At the heart of this binding site was a leucine, set in a helix of the bacterial competence protein TfoX and approached by both the framework and the CDR3 loop of a nanobody. Around it lay a mixture of hydrophobic and acidic side chains.

The TfoX target, possibly a single domain of the protein: MKNLGPKSREWLASVGVHSWDDVARLGVVETYKMVKEAYPEKVTLNMLYGLQAGLLEIPWNELPQDIKDELKRQVEEM

The starting nanobody: QVQLQESGGGLVQAGGSLRLSCAASGSISSKSLMGWYRQAPGKEREFVAAIDYNGTTIYADSVKGRFTISRDNAKNTVYLQMNSLKPEDTAVYYCAVLDISPSGKLYWGQGTQVTVSS

Predicted starting complex, target first:
């Protein structure tokens, strides 16, 4: 999975996520929740934003704030 | 349900310009990103440019200074002005829309061919 660090790839693999196609199929929010449940002390909102930016193939620091805010809202309301 | 209609592709000489358009049918929220990707023969699809509802733009390094993305929210249409075109810009250009509210799905157009001759 391009643009992810080795720890993030390891955590995703442990919950059955091995490719960007897997992320697209599950959805960014659901993927984040699976890995957050497995690694609650390690996984932060930065991973949520990184999953979205990686799926879009844009640099992490260029994801618009309105998009980040909505992603945060969706994971906090569930 | 979002459907995307691309237009504006074609054949142009190096140094020339083209303007791509992509109109989205259906409702698109203020939590949306509209953009362009491209795929040259034998290469992976790559990001070109995107723009959010408020006009914030994102460009791939390879097109900065040459391409300008813009968006008309009243028409749900995204535009790509491509100036100083190079043969390396030859590709099928795909329109894409991400609307996080309500679904978070990424919608794709059918693509339009851009060919830049030397």
């Amino acid at each position: 999975m391009k643009n992810l660090g080795p720890k993030s790839r390891e955590w995703l693999a442990s919950v059955g996520v091995h490719s960007w196609d897997d992320v697209a199929r599950l959805g960014v929010v659901e993927t984040y929740k699976m890995v957050k449940e497995a690694y609650p002390e390690k996984v932060t909102l930065n991973m949520l934003y990184g999953l979205q930016a990686g799926l879009l193939e844009i640099p992490w620091n260029e994801l618009p704030q309105d998009i980040k805010d909505e992603l945060k809202r969706q994971v906090e309301e569930m | 349900q979002v459907q995307l209609q691309e237009s504006g592709g074609g054949l142009v000489q190096a140094g020339g310009s083209l303007r791509l358009s992509c109109a989205a049918s259906g409702s698109i929220s203020s939590k949306s990103l509209m953009g362009w990707y491209r795929q040259a023969p034998g290469k992976e699809r790559e990001f070109v440019a995107a723009i959010d509802y408020n006009g914030t733009t994102i460009y791939a390094d390879s097109v900065k200074g040459r391409f300008t993305i813009s968006r008309d929210n009243a028409k749900n249409t995204v535009y790509l002005q491509m100036n100083s075109l190079k043969p390396e810009d030859t590709a099928v250009y795909y329109c894409a829309v991400l609307d996080i509210s309500p679904s978070g799905k990424l919608y794709w157009g059918q693509g339009t061919q851009v060919t830049v001759s030397s």

Every structure and binding verdict here came from computation, not experiment. Residues are numbered sequentially along each chain, not by an antibody scheme.

That leucine was the target's Leu56. The nanobody's framework residues Tyr37 and Phe47 covered the target's stretch from Leu56 to Ile58, CDR1 and CDR2 gathered around its Pro64, and CDR3 reached the helix carrying Ile67, Glu70, Leu71 and Gln74. Each candidate made one substitution in the current lead, initially the starting nanobody.

## Serine at 98

We began with serine in place of the binder's Leu98, a CDR3 residue that rested against the target's Gln52 and Leu56. The modelled interface deteriorated. Serine hydrogen-bonded to Gln52 but no longer reached Leu56, and the polar contact apparently did not repay the lost hydrophobic cover.

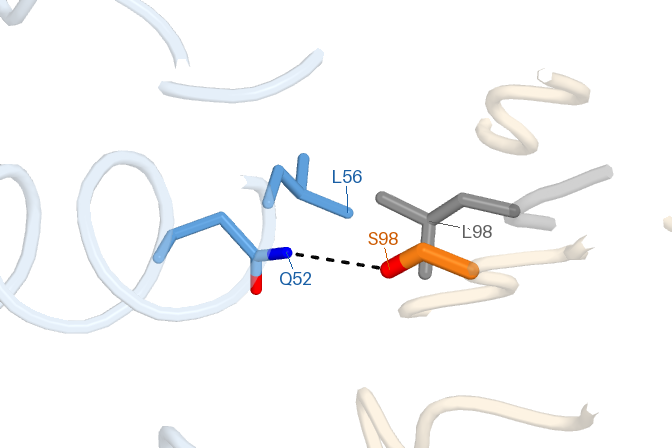
Serine (orange) in place of the binder's Leu98 (gray), with the target's Gln52 and Leu56 (blue). The close-ups each come from a single predicted structure, whose polar contacts are dashed; a bond that most other predictions lack is treated as absent in the text.

## Isoleucine at 33

Next came isoleucine in place of Leu33, which lay in CDR1 against the target's Pro64. This was a poorer predicted binder. Isoleucine left Pro64 for the target's Leu56 and Ile67, and the Ile58 residues of the two chains parted. Branching nearer the backbone probably changed the fit, and a new salt bridge from the binder's Lys31 to the target's Glu70 did not compensate.

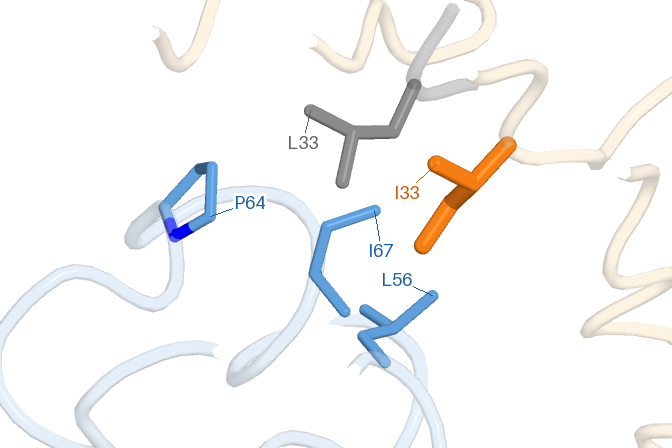
Isoleucine in place of Leu33, with the target's Leu56, Pro64 and Ile67.

## Methionine at 98

This candidate had methionine in place of Leu98, the neighbour of the target's Gln52 and Leu56. It underperformed in silico. Methionine touched only Gln52, although the binder's Leu33 moved onto Leu56. A flexible, unbranched chain seemed to fill the space less well than leucine.

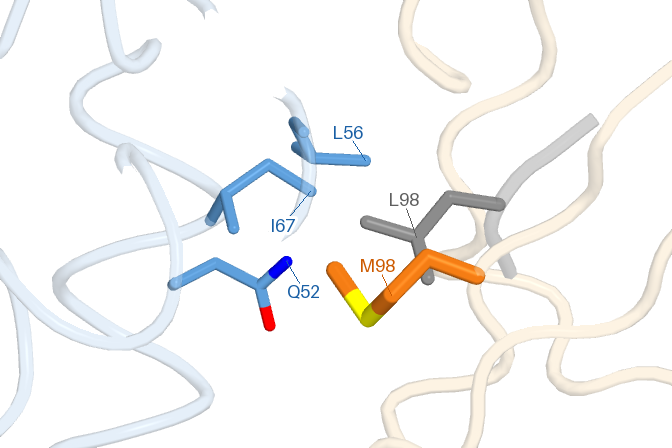
Methionine in place of Leu98, with the target's Gln52, Leu56 and Ile67.

## Asparagine at 52

In CDR2, asparagine went in place of Asp52, which touched the target's Pro64 and sat near the like charge of its Asp66. The candidate was predicted to bind worse. Asparagine kept Pro64 and removed the charge conflict, so the contacts left this result unexplained.

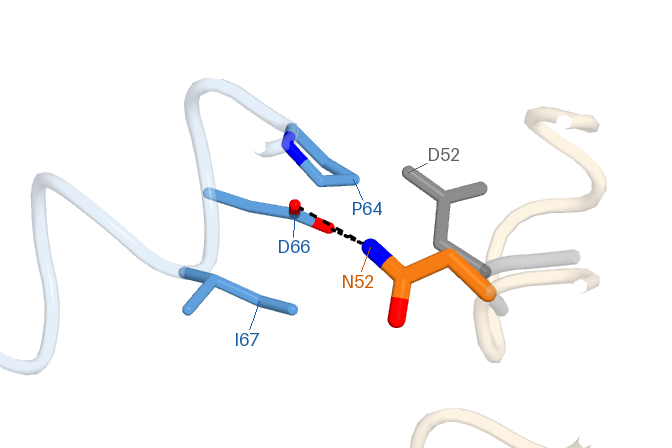
Asparagine in place of Asp52, with the target's Pro64, Asp66 and Ile67.

## Glycine at 103

Then came glycine in place of Ser103, a CDR3 residue with no lasting hold on the target. The substitution was predicted to be tolerated, with no clear gain. Glycine made no stable contact either, and the starting nanobody remained the current lead.

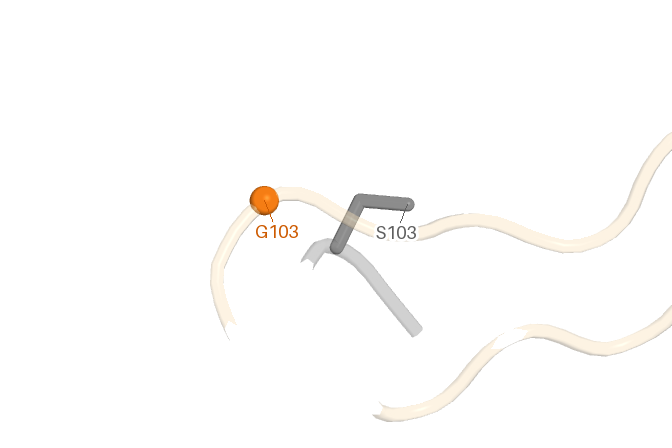
Glycine in place of Ser103, with no target residue near enough to draw.

## Leucine at 100

The next substitution put leucine in place of Ile100, whose side chain met the target's Ile67, Glu70 and Leu71 while its backbone hydrogen-bonded to Gln74. The modelled interface improved, and this became the current lead. Leucine kept all those contacts, and the backbone of the binder's Pro102 also bonded to Gln74. Moving the branch outward may have let CDR3 settle more comfortably against the helix.

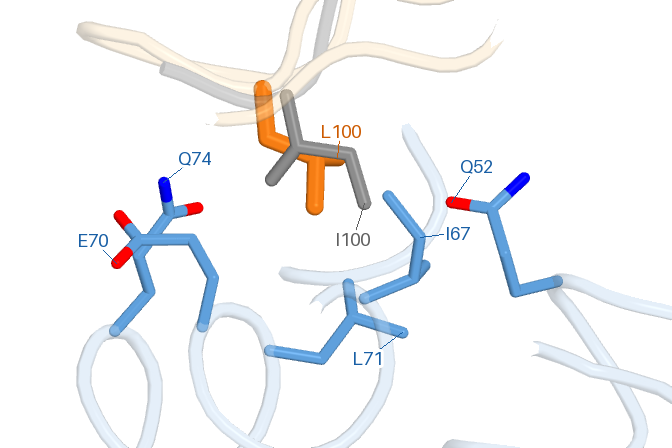
Leucine in place of Ile100, with the target's Gln52, Ile67, Glu70, Leu71 and Gln74.

## Histidine at 54

Histidine was tried in place of Asn54, a CDR2 residue that only grazed the target's Asp66 in the current lead. Predicted binding was essentially unchanged. The ring leaned on Asp66, apparently adding little, and the substitution was not kept.

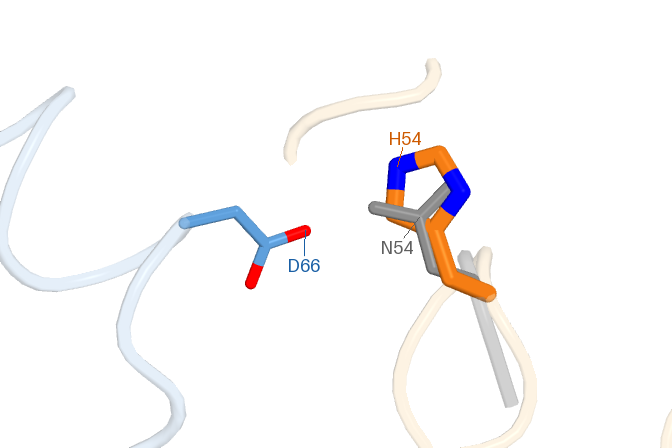
Histidine in place of Asn54, beside the target's Asp66.

## Tyrosine at 100

We then saw tyrosine in place of Leu100, which nestled among the target's Ile67, Glu70 and Leu71. This was a much poorer predicted binder. Tyrosine kept the backbone bond to Gln74 but lost Leu71, while the binder's Phe47 and Asp52 slipped off the target's Glu57 and Pro64, respectively. The ring was probably too bulky to sit there without shifting the nanobody.

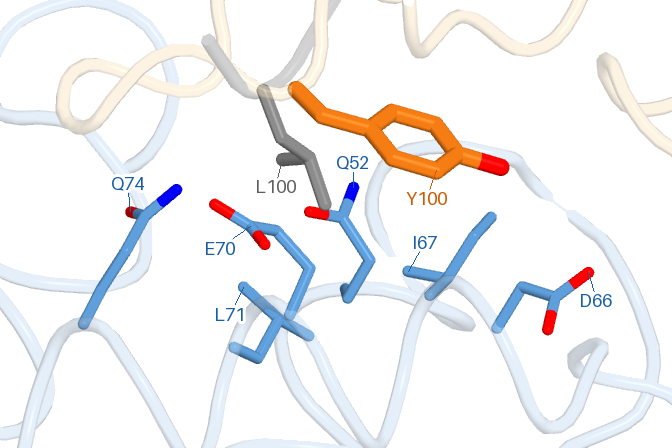
Tyrosine in place of Leu100, with target residues including Ile67, Glu70, Leu71 and Gln74.

## Arginine at 102

Further along CDR3, arginine went in place of Pro102, whose backbone bonded to the target's Gln74. The candidate was predicted to bind worse. Arginine found no stable partner, and the binder's Lys105 now touched the target's Arg25 and Leu26, outside the original site. Proline's rigidity may have been holding the loop in position.

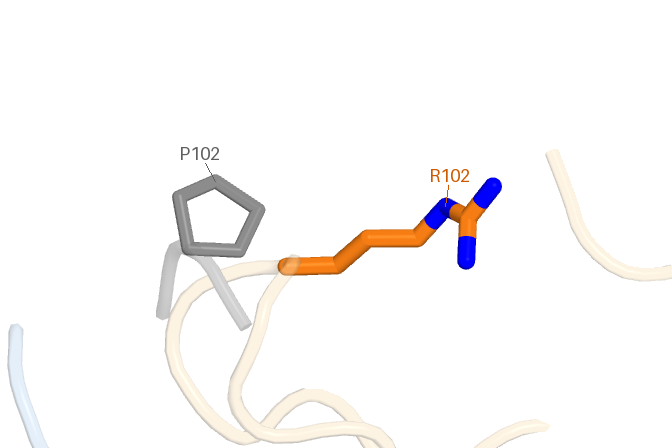
Arginine in place of Pro102, with the old binder laid onto the new pose and no target residue near enough to draw.

## Phenylalanine at 98

This candidate carried phenylalanine in place of Leu98, which in the current lead touched the target's Gln52. It underperformed in silico. The ring reached both Gln52 and Leu56, but the bond between the binder's Pro102 and the target's Gln74 disappeared. Covering Leu56 was evidently not enough; the extra bulk may have displaced CDR3.

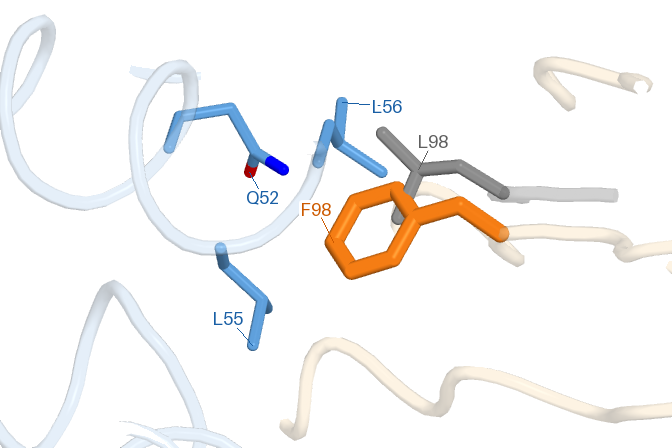
Phenylalanine in place of Leu98, with the target's Gln52, Leu55 and Leu56.

## Isoleucine at 56

Next was isoleucine in place of the binder's Thr56, a CDR2 residue that just brushed the target's Pro64. The substitution was predicted to be damaging. Isoleucine did press against Pro64, but the binder's Leu100 lost the target's Glu70 and Leu71, and Pro102 lost its bond to Gln74. Tightening one edge seemed to lift the other.

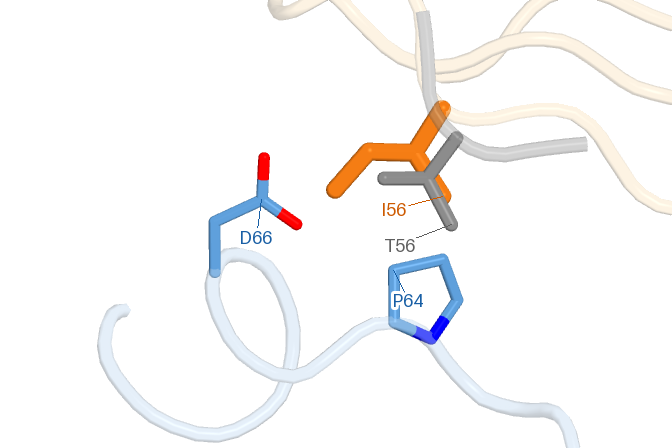
Isoleucine in place of the binder's Thr56, with the target's Pro64 and Asp66.

## Valine at 100

Valine then went in place of Leu100, the partner of the target's Ile67, Glu70, Leu71 and Gln74. The modelled interface deteriorated. Valine retained those partners, but the binder's Pro102 released Gln74. Like the original isoleucine, valine branches next to the backbone, which may have suited this loop less well.

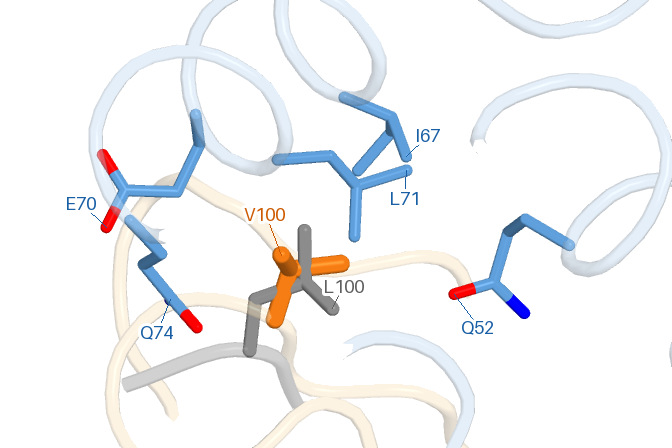
Valine in place of Leu100, with the target's Gln52, Ile67, Glu70, Leu71 and Gln74.

## Glutamate at 52

Back in CDR2 came glutamate in place of Asp52, which in the current lead touched the target's Pro64 and Asp66. Predicted binding was far worse. Glutamate kept Pro64 and the charge conflict but stopped packing against Asp66, and the two Ile58 residues separated. Taken with the asparagine result, this suggested that both aspartate's short length and its carboxylate mattered.

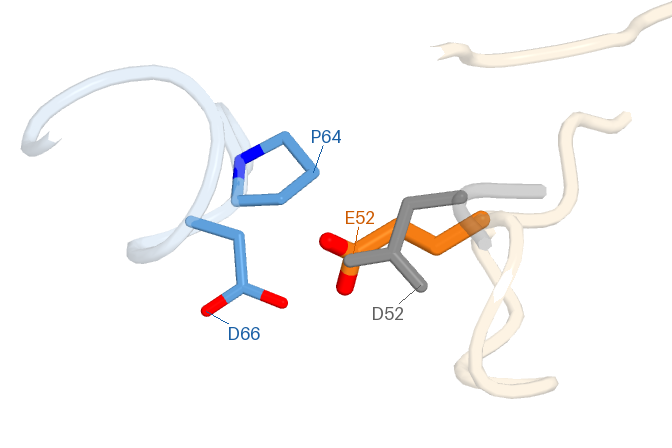
Glutamate in place of Asp52, with the target's Pro64 and Asp66.

## Arginine at 101

The next candidate had arginine in place of Ser101, a CDR3 residue without a stable target partner. It outperformed the current lead in silico and took over, carrying Leu100 forward. Arginine lay against the target's Glu70 and formed a salt bridge with it, while the binder's Leu33 gained contact with Pro64. The charge pairing probably outweighed both the target's nearby positive Arg73 and the loss of the Pro102 bond to Gln74.

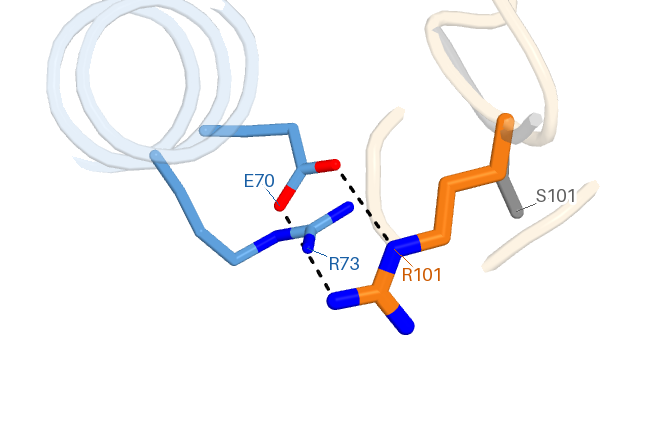
Arginine in place of Ser101, with the target's Glu70 and Arg73.

## Glycine at 103, beside Arg101

Glycine returned in place of Ser103, which now skimmed the target's Gln74. This time the modelled interface deteriorated sharply. Glycine made no lasting contact, the binder's Arg101 stopped packing against the target's Glu70, and its Leu33 and Thr56 left Pro64. Flexibility that had been harmless earlier perhaps became costly once the loop had an arginine to position.

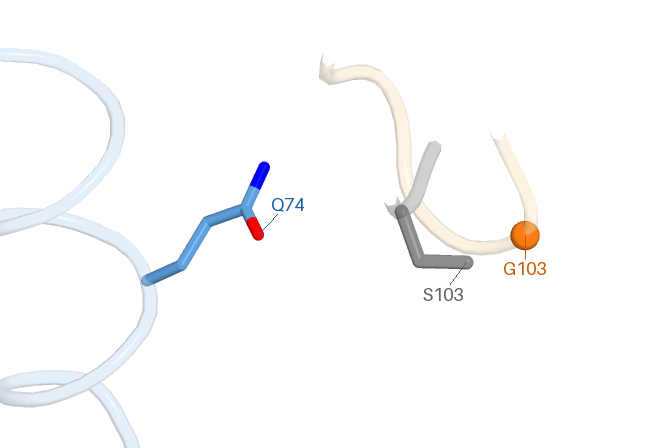
Glycine in place of Ser103, near the target's Gln74.

## Tryptophan at 102

Then came tryptophan in place of Pro102, by now only lightly touching the target's Gln74. The result was a poorer predicted binder. Tryptophan found no steady partner, the binder's Ser103 formed backbone bonds with the target's Val28 and Val29, and Arg101 lost its salt bridge. As with arginine here, removing proline seemed to let the loop wander.

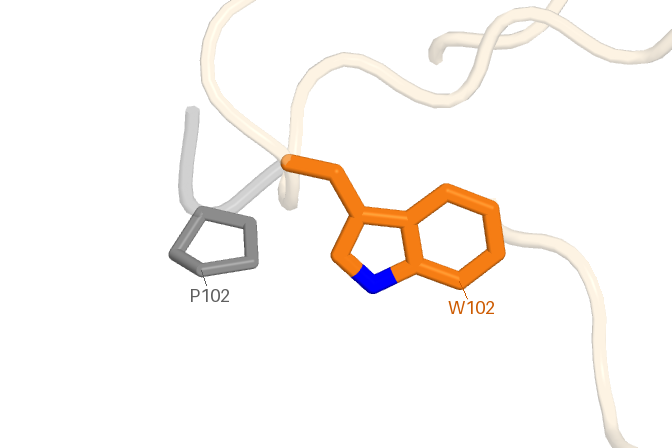
Tryptophan in place of Pro102, with the old binder laid onto the new pose and no target residue near enough to draw.

## Serine at 98, with Leu100 and Arg101

Serine was tried again in place of Leu98, which touched the target's Gln52 and Leu56. The substitution was predicted to be severely damaging. Serine stayed against Leu56 this time but lost Gln52. In both backgrounds, it appeared too small to span the pair.

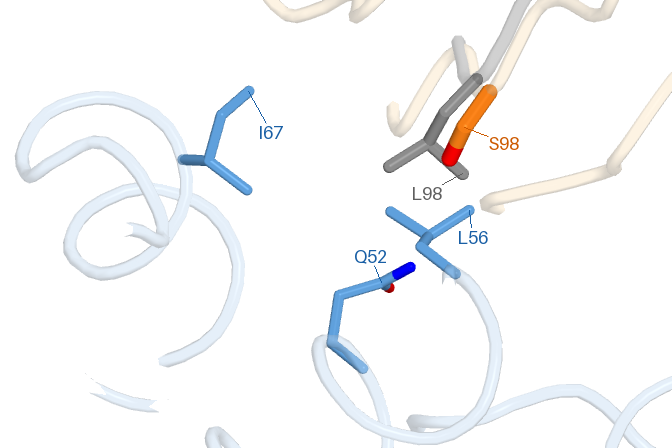
Serine in place of Leu98, with the target's Gln52, Leu56 and Ile67.

## Isoleucine at 33, with Leu100 and Arg101

Isoleucine also returned in place of Leu33, the CDR1 contact with the target's Pro64. The candidate underperformed badly in silico. Isoleucine again abandoned Pro64, touching the target's Ile67 instead, and the binder's Arg101 lost Glu70 altogether. A small change in shape seemed to travel across the interface.

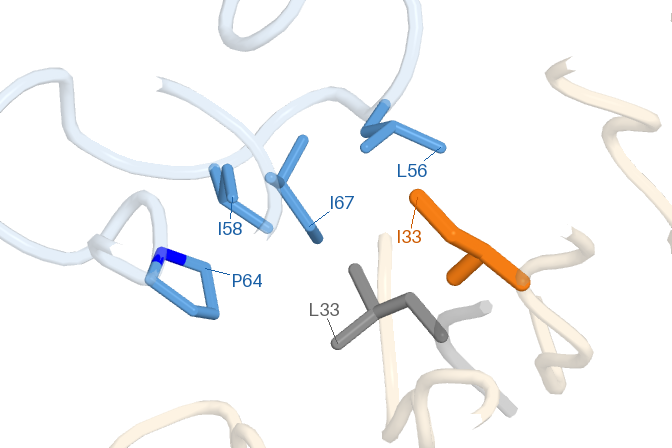
Isoleucine in place of Leu33, with the target's Leu56, Ile58, Pro64 and Ile67.

## Threonine at 106

This candidate put threonine in place of Leu106, a CDR3 residue lying on the target's Leu56. It was predicted to bind much worse. Threonine scarcely reached Leu56, and the binder's Leu33 and Thr56 came off the target's Pro64. The shorter, more polar side chain probably left the central leucine poorly covered.

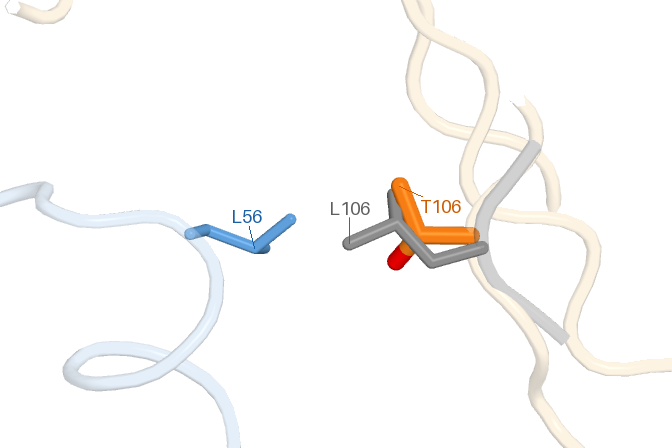
Threonine in place of Leu106, beside the target's Leu56.

## What the target asked for

The best design overall carried leucine in place of Ile100 and arginine in place of Ser101. It was a far better predicted binder than the starting nanobody, and its interface was modelled with confidence.

Its sequence: QVQLQESGGGLVQAGGSLRLSCAASGSISSKSLMGWYRQAPGKEREFVAAIDYNGTTIYADSVKGRFTISRDNAKNTVYLQMNSLKPEDTAVYYCAVLDLRPSGKLYWGQGTQVTVSS

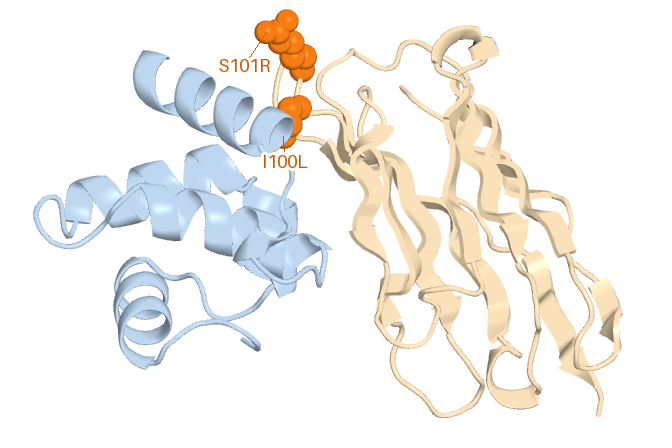
The whole final complex, with the target in pale blue, the binder in pale orange and the substituted side chains as orange spheres.

The predictions favored leucines at binder positions 98 and 106 over the target's Leu56, at 33 against Pro64, and at 100 against Ile67 and Leu71. They also favored arginine at 101, facing the target's Glu70. Other support came from residues never varied: the binder's Tyr37, Phe47 and Ile58 lay along the target's Leu56 to Pro64 stretch, while Lys31 and Arg45 formed salt bridges with the target's Asp66 and Glu57, respectively.

The predictions argued against aromatic rings at binder positions 98 and 100, small polar residues at 98 and 106, and branching next to the backbone at 33 and 100. They favored keeping the binder's Asp52 despite its acidic neighbour, along with Thr56, Pro102 and, once Arg101 was present, Ser103. In these models, the target rewarded closely fitted aliphatic side chains and a well-placed positive charge, presented by a CDR3 that held its shape.